# Mutating a nanobody against a bacterial phosphonomutase

The target, a bacterial phosphonomutase: MGNNEKGAIFRSLHRAGQPLALFNVWDAGSARVVADAGAVALATGSWSVAAANGFVDGEQMPRALMMEVLERIVRATDLPVTVDLESGYGERPEDVAETIAMSIRAGAIGCNLEDSFPSTGELRDVDEAAARIAAARQAADRAGVDYFINARTDVFFKAATETHDERLLDATLARARAYAAAGADGLFVPGLRSPALIRALTAASPLPVNVMRVAETPTLAELAEYGVARISHGPYPYLQAMKTLAALVKQGG

The starting nanobody, numbered sequentially like the target: QVQLQESGGGLVQAGDSLRLSCAASGRTDSNLDMGWFRQAPGKEREFVAASFSTRYKGDSVKGRFTISRNNAKNTVYLQMNSLKPEDTAVYYCVAILVTRGSGTIRRYVEMYWGQGTQVTVSS

Here is the predicted structure of the unmutated complex.
Amino acid sequence: MGNNEKGAIFRSLHRAGQPLALFNVWDAGSARVVADAGAVALATGSWSVAAANGFVDGEQMPRALMMEVLERIVRATDLPVTVDLESGYGERPEDVAETIAMSIRAGAIGCNLEDSFPSTGELRDVDEAAARIAAARQAADRAGVDYFINARTDVFFKAATETHDERLLDATLARARAYAAAGADGLFVPGLRSPALIRALTAASPLPVNVMRVAETPTLAELAEYGVARISHGPYPYLQAMKTLAALVKQGG
Amino acid sequence: QVQLQESGGGLVQAGDSLRLSCAASGRTDSNLDMGWFRQAPGKEREFVAASFSTRYKGDSVKGRFTISRNNAKNTVYLQMNSLKPEDTAVYYCVAILVTRGSGTIRRYVEMYWGQGTQVTVSS
């Protein structure tokens, strides 16, 4: 199955109320395990890939090494693979375009691209983030791939949970409109967990909404009811696998 | 279980317009996504356009082409304007059916292809 077929399938999986559940993988072995368990698409998360390779998150892992890991994941399966590209590995939109091109050559058919600076976590200006998404869109179009750009906005993630309110929702929706106009295909809002705010976001968003599930978030069934189109699990699959490994050693030792 | 019938291909001159149609029959629920791929001689099959049935704004389109859909007839149309010789290809209708399996996360994905319709753009 070619990359364009994988891209079309991946896009078709984003259905409000029938969410695509993704579990991050970090190498060929975990990719095979998740695929054999019945997944229809695979994702990487930068935190887990970095941890598995001895780096800290925040674009500290060399871009070329990350692309090599991605290529091995893509080769391990015939499933569509989306890659976490963090902030896009560079200061300028042209750097983002190159990162997108590299990920396409490695066989990815989509990415997460976030609107925060990798070192500080501060939000980029809306117009700056939109220009980076536009560069990503143009790079994918030049490559001839139906590439799914999942625009991550850290508006909620950066804010303390008790401060989550309608002002942050309005800021998120403003970014969603700008990113959609720039060519994004999805909106990823980590940190958002309030049922009322999730319902309001899915009702007004111009893009299919992806939420990250943690213990404090609503269940898969509740998120489907709220109109969520994609559910991701962050580093949890990696952390659970490492916990299990540690437990085996402690029991055996 | 989904059958696709394409029509509207043919020989045209550069600068002309052409409209392709594809009707789906069989298992055609409201979640059927439809689109177009093309394959020029000696080249790999490439994506052209798709109309997604999910709750969203806008369809995926490329450049000079537009896609539209008649849901009542399960038919998708590809309007191709300002055709160039490099648009010469076999155009394939595609349908993607996503159905739920048991449990919350299991999905079945089926991809169906039409026989293809030739578009030839002469200079």

All structures and binding outcomes here were computed, and none was tested by experiment.

## Trial 1: asparagine 31 to leucine, arginine 55 to tyrosine

Engineered into the starting design, our first template, Leu31 and Tyr55 greatly loosened predicted binding. Asn31 in CDR1 had hydrogen-bonded to the target's Arg15, while Arg55 in CDR2 had no regular partner. The variant could not be placed reliably, so the lost polar side chain at 31 was only a suspect.

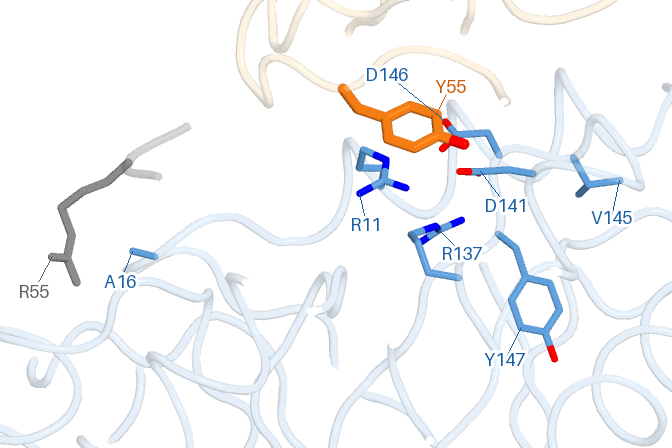
Arginine 55 to tyrosine, overlaid on the earlier pose near target Arg11, Arg137 and Asp146, with the old side chain gray, the new orange and the target blue. The close-ups each come from a single predicted structure, whose polar contacts are dashed; the text follows the consensus of the predictions, so the two can differ.

## Trial 2: asparagine 31 to aspartate, arginine 55 to isoleucine, arginine 100 to threonine, arginine 107 to leucine

The effect of these mutations was to reduce predicted binding. In CDR3, Leu107 traded arginine's hydrogen bond to the target's Pro19 backbone and contact with Val40 for packing against Leu13, Gln18 and Leu20. Thr100 stayed against target Gln18, Ile55 reached Ala16, and Asp31 kept only the backbone bond to Arg15. The binder's Ile105 left target Ala21 and Phe23. No single cause stood out.

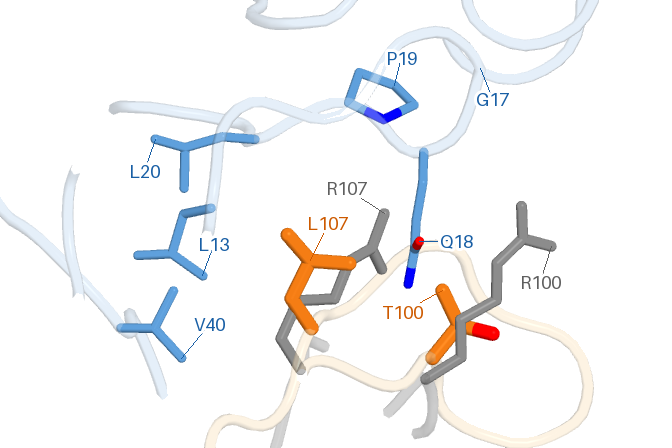
Arginine 107 to leucine and arginine 100 to threonine, with target Leu13, Gln18, Pro19 and Leu20.

## Trial 3: phenylalanine 52 to threonine, lysine 57 to methionine

With Thr52 and Met57 in CDR2, the nanobody ranked far below the template as a predicted binder, and no convincing complex emerged. Phe52 had lain against Arg11 and Ser12 on a target helix, whereas Lys57 had no lasting contact. Losing the ring seemed the likelier problem, since threonine covers much less surface.

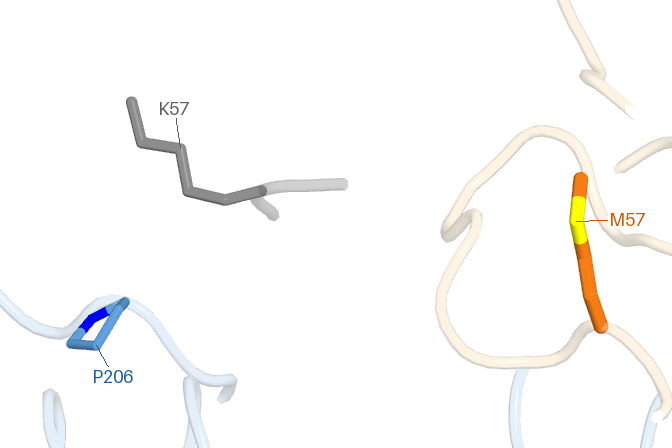
Lysine 57 to methionine, overlaid on the earlier pose, with target Pro206.

## Trial 4: valine 98 to phenylalanine, methionine 111 to tyrosine

The Phe98 and Tyr111 variant was dropped, with much weaker predicted binding. In CDR3, Val98 had fitted against the target's Ser12, Leu13 and Arg15, and Met111 against Glu5 and Ile9. The rings may have been too bulky for this helix face, though there was no dependable pose to check.

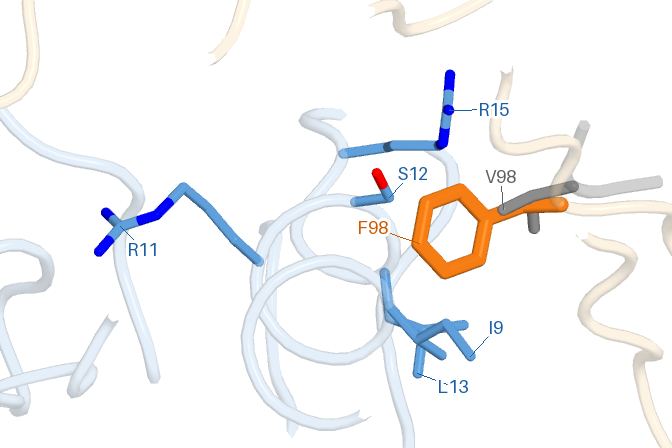
Valine 98 to phenylalanine, overlaid on the earlier pose, with target Ser12, Leu13 and Arg15.

## Trial 5: serine 53 to alanine, valine 98 to leucine

Given Ala53 and Leu98, the model expected diminished binding. Leu98 still met the target's Leu13 and Arg15 but no longer Ser12, and Ala53 lost serine's glancing contact with Arg15. Both residues were hydrophobic at 98, so valine's compact shape may have been what mattered.

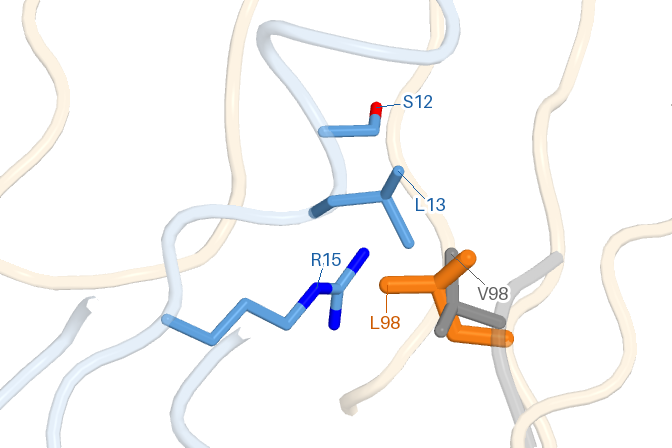
Valine 98 to leucine, with target Ser12, Leu13 and Arg15.

## Trial 6: arginine 106 to glutamine, arginine 107 to leucine

Introduced into CDR3, Gln106 and Leu107 tightened predicted binding, and this became the template. Arg106 had lacked a steady partner, but glutamine's amide hydrogen-bonded to the target's Gly38 backbone. Leu107 gave up target Pro19 and Val40 for Gln18 and Leu20, plausibly a good setting for a nonpolar side chain. Framework Arg45 gained a salt bridge to target Glu5, outside the mutated loop, while Asn31 lost a bond to target Arg15 and Ile105 left Ala21 and Phe23. Leu107 had also appeared in trial 2, so it did not guarantee a gain.

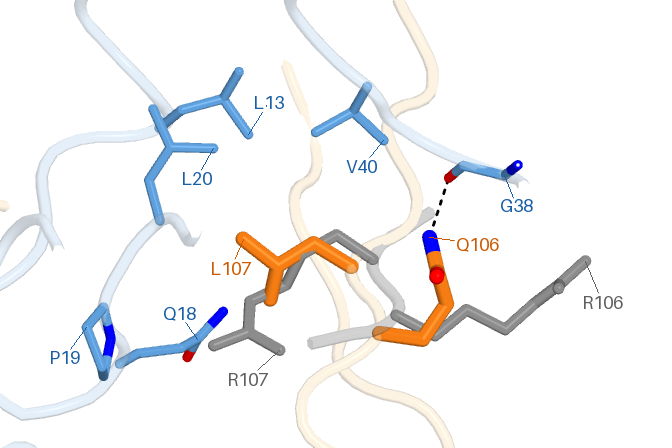
Arginine 107 to leucine and arginine 106 to glutamine, with target Gln18, Leu20 and Gly38.

## Trial 7: aspartate 33 to arginine, glycine 58 to serine, valine 98 to methionine, leucine 107 to glycine

Together these mutations sharply reduced predicted binding and left the pose unresolved. Asp33 in CDR1 had hydrogen-bonded to the target's Ser12 and salt-bridged to Arg15, which an arginine would probably repel. Gly107 also removed the leucine's packing, Met98 lengthened a closely fitted side chain, and Ser58 replaced a glycine that grazed target Arg11.

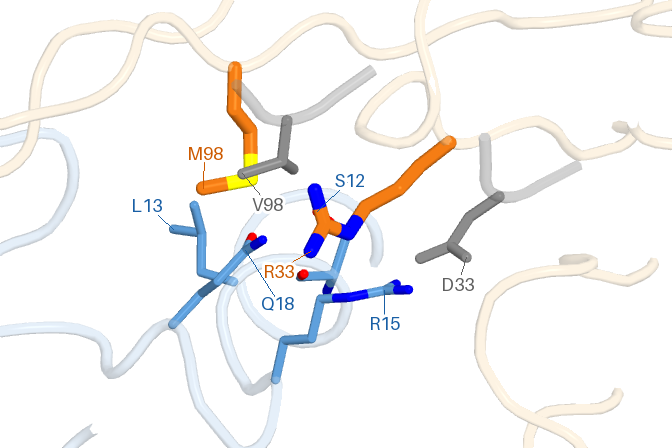
Valine 98 to methionine and aspartate 33 to arginine, with target Ser12, Leu13 and Arg15.

## Trial 8: phenylalanine 52 to serine, valine 98 to lysine, isoleucine 105 to tyrosine, leucine 107 to asparagine

With Ser52, Lys98, Tyr105 and Asn107, the predicted ranking fell far below the template's, without a credible pose. Each mutation made a nonpolar packing residue more polar, including Ile105, which had rested on the target's Leu220. Lys98 may also have brought positive charge too near target Arg15.

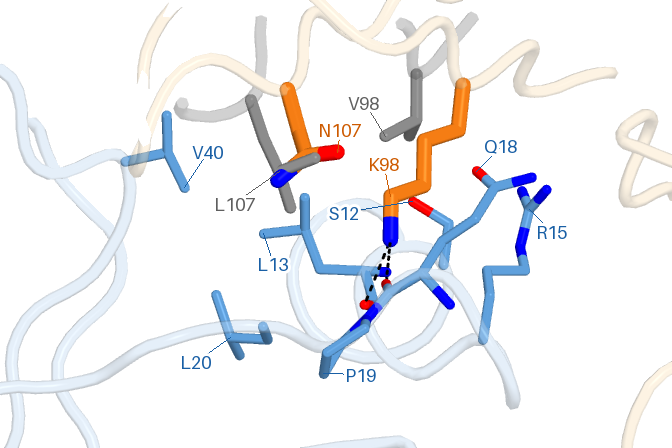
Valine 98 to lysine and leucine 107 to asparagine, with target Leu13, Arg15, Gln18 and Leu20.

## Trial 9: aspartate 33 to asparagine, glycine 58 to lysine

The Asn33 and Lys58 variant was predicted to bind worse and was set aside. Lys58 in CDR2 salt-bridged to the target's Asp185 and hydrogen-bonded to the Gly183 and Ala184 backbone. Neutral Asn33 kept the bond to target Ser12 but lost the salt bridge to Arg15, which the binder's Ser53 and Thr54 also released. The new bonds apparently could not compensate for the losses around that arginine.

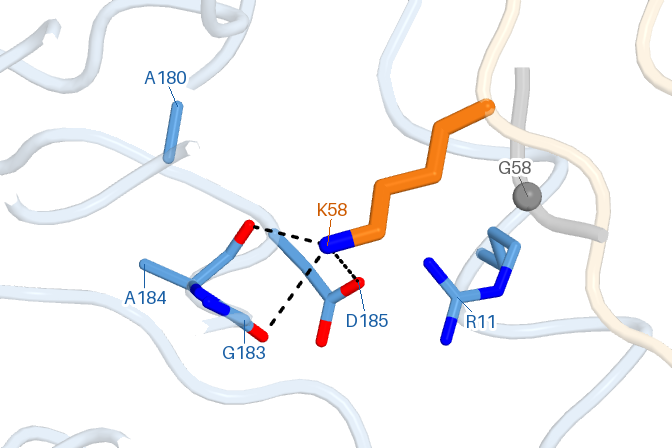
Glycine 58 to lysine, with target Gly183, Ala184 and Asp185.

## Trial 10: tyrosine 56 to arginine, isoleucine 96 to valine, isoleucine 105 to phenylalanine, methionine 111 to phenylalanine

Given these mutations, expected binding declined. Val96 kept the target's Ala8, Ile9 and Ser12, Phe105 kept Leu220, and Phe111 added Ala8, but Arg56 lost tyrosine's packing on Leu207 and Pro208. The nanobody shifted, its framework reaching target Gly144 while Phe37 and Arg45 left Glu5. That movement made individual effects hard to separate.

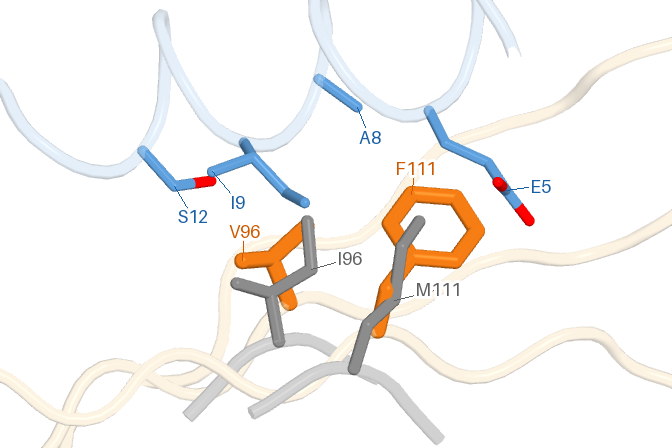
Isoleucine 96 to valine and methionine 111 to phenylalanine, with target Glu5, Ala8, Ile9 and Ser12.

## Trial 11: phenylalanine 52 to leucine, isoleucine 105 to lysine

Built into the template, Leu52 and Lys105 loosened predicted binding. Lys105 still lay on the target's Leu220, but Leu52 only brushed Arg11 and missed Ser12, suggesting that hydrophobicity could not replace the broad ring. Gln106 also lost its bond to target Gly38.

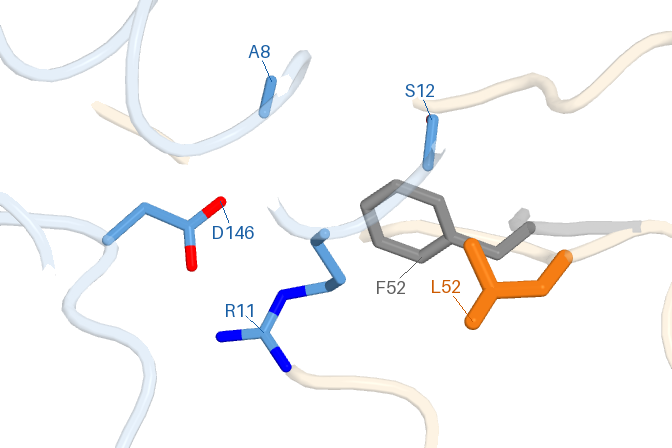
Phenylalanine 52 to leucine, with target Ala8, Arg11 and Ser12.

## Trial 12: asparagine 31 to glutamate, serine 53 to glutamine, threonine 54 to tyrosine, tyrosine 56 to valine

This set improved predicted binding and became the template. Thr54 had touched only the target's Arg15, whereas Tyr54 packed against His14, Ala16, Leu207 and Pro208, taking over the latter pair from position 56, where valine made no regular contact. Gln53 exchanged serine's hydrogen bond to target Arg15 for packing, and both it and Tyr54 bonded to the Ala16 backbone. Glu31 lost the backbone bond to target Arg15 and merely skimmed it. Gln53 and Tyr54 looked responsible, though neither was tested alone.

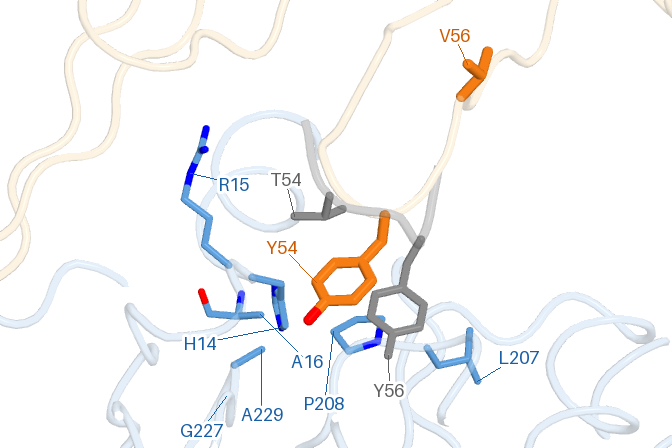
Threonine 54 to tyrosine and tyrosine 56 to valine, with the old binder overlaid on the new pose near target His14, Ala16, Leu207 and Pro208.

## Trial 13: phenylalanine 52 to isoleucine, glutamine 53 to threonine, lysine 57 to arginine, isoleucine 96 to leucine

With Ile52, Thr53, Arg57 and Leu96, the nanobody ranked far lower in predicted binding. Ile52 lost the target's Ala8 and Ser12, and Thr53 bonded to Arg15 instead of Ala16. Leu96 kept its partners. Arg57 salt-bridged to target Asp146 and Asp185 but, like lysine, sat near the positive Arg11 and Arg137. The pose moved and framework contacts were lost, perhaps because the helix was less well supported.

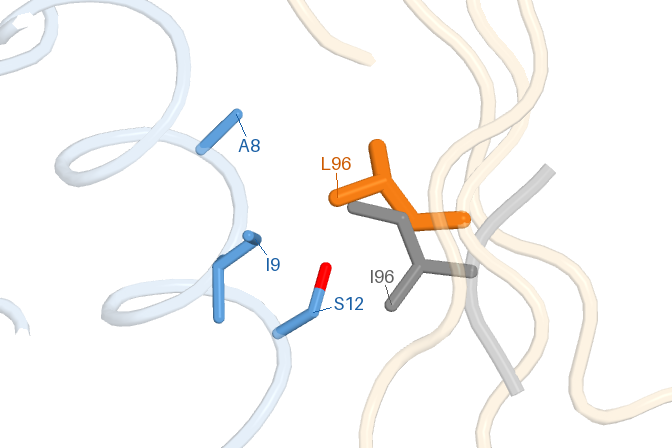
Isoleucine 96 to leucine, with target Ala8, Ile9 and Ser12.

## Trial 14: tyrosine 54 to threonine, arginine 55 to glutamate

The Thr54 and Glu55 variant was discarded for weaker predicted binding. Threonine kept none of the tyrosine's contacts. In this template Arg55 had bonded to the target's Ala184 backbone and salt-bridged to Asp185; glutamate paired with Arg11 instead, but faced Asp185's like charge. Either change could have hurt.

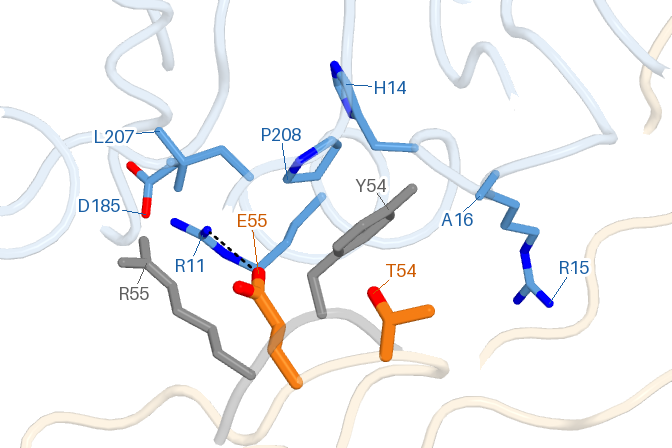
Tyrosine 54 to threonine and arginine 55 to glutamate, with target Arg11, His14, Asp185 and Pro208.

## Trial 15: glutamine 53 to histidine, tyrosine 54 to lysine, threonine 99 to alanine, arginine 100 to leucine

Given these mutations, the model expected poorer binding. His53 only grazed the target's Arg15 and Lys54 found no stable partner, so both bonds to Ala16 disappeared. Leu100 lost arginine's packing on target Gln18 and bond to the Pro19 backbone, while Ala99 remained marginal. The hold on this target loop had probably slackened.

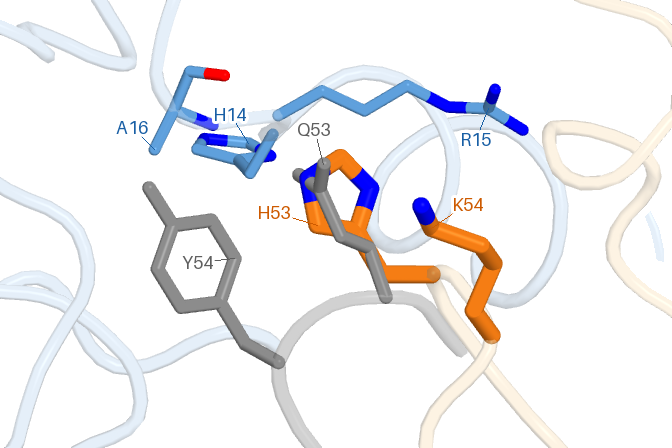
Tyrosine 54 to lysine and glutamine 53 to histidine, with the old binder overlaid on the new pose near target His14, Arg15 and Ala16.

## Trial 16: glutamate 31 to aspartate, glutamine 53 to serine, tyrosine 54 to threonine, arginine 100 to glutamine

Placed in the template, these mutations weakened predicted binding. Ser53 and Thr54, the starting residues, seemed too short to reach the target's Ala16 backbone. Gln100 retained target Gln18 but not the bond to Pro19, and Asp31 stayed at the fringe of Arg15.

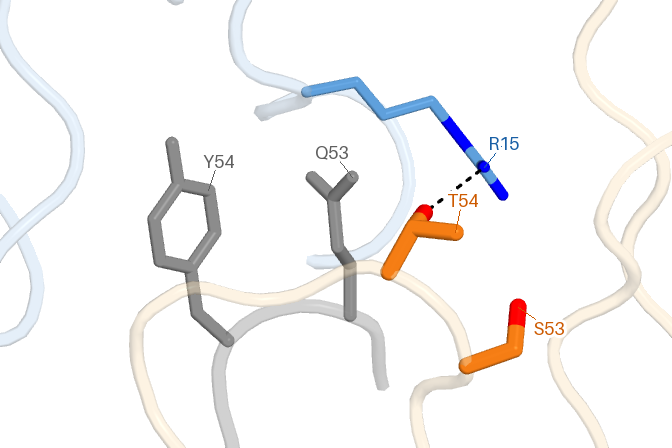
Tyrosine 54 to threonine and glutamine 53 to serine, with the old binder overlaid on the new pose near target Arg15.

## Trial 17: aspartate 33 to glycine, phenylalanine 52 to leucine

Gly33 with Leu52 greatly reduced predicted binding. Glycine lost the hydrogen bond to the target's Ser12 and the salt bridge to Arg15, and leucine held only Arg11. The fall was steeper than with Leu52 in trial 11, consistent with an important role for Asp33, although the template and accompanying mutation differed.

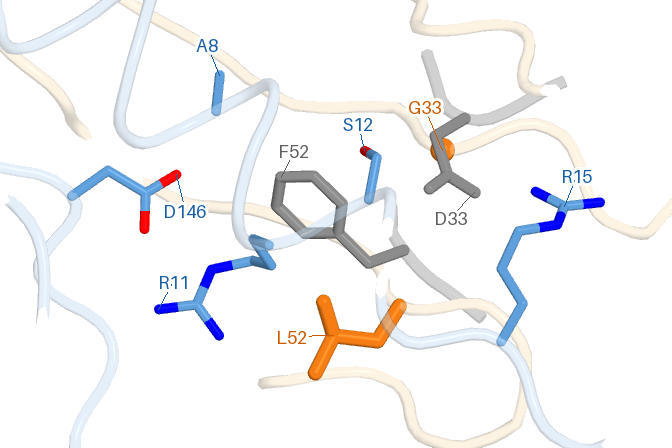
Phenylalanine 52 to leucine and aspartate 33 to glycine, with target Ala8, Arg11, Ser12 and Arg15.

## What the target wants from a binder

The best design came from trial 12 and carried Glu31, Gln53, Tyr54, Val56, Gln106 and Leu107. It was predicted to bind far better than the start, with moderate confidence in its interface.

Its sequence: QVQLQESGGGLVQAGDSLRLSCAASGRTDSELDMGWFRQAPGKEREFVAASFQYRVKGDSVKGRFTISRNNAKNTVYLQMNSLKPEDTAVYYCVAILVTRGSGTIQLYVEMYWGQGTQVTVSS

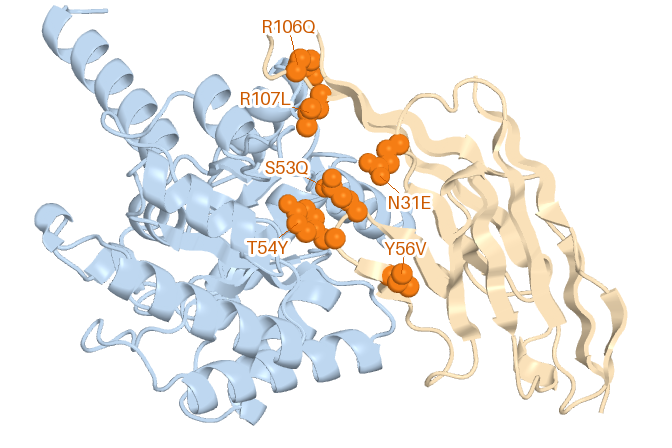
The final complex, with the target pale blue, the binder pale orange and the mutated side chains as orange spheres.

The predictions favored close packing along the target's N-terminal helix, with an aromatic ring at binder position 52, a compact valine at 98, and support from Ile96, Met111 and the framework aromatics. They favored an acid at 33 to pair with target Arg15.

On the target's loops, they favored glutamine at 53 and tyrosine at 54 reaching the Ala16 backbone, with the ring against Leu207 and Pro208. The preferred design also had Arg55 facing target Asp185, Arg100 and Gln106 bonding to target backbone, and Leu107 against target Leu20.

The predictions disfavored smaller residues at 52, larger ones at 98, and losing the charge at 33 or the ring at 54. New salt bridges did not rescue variants that lost these features. Every trial combined mutations, so each positional preference remains an inference.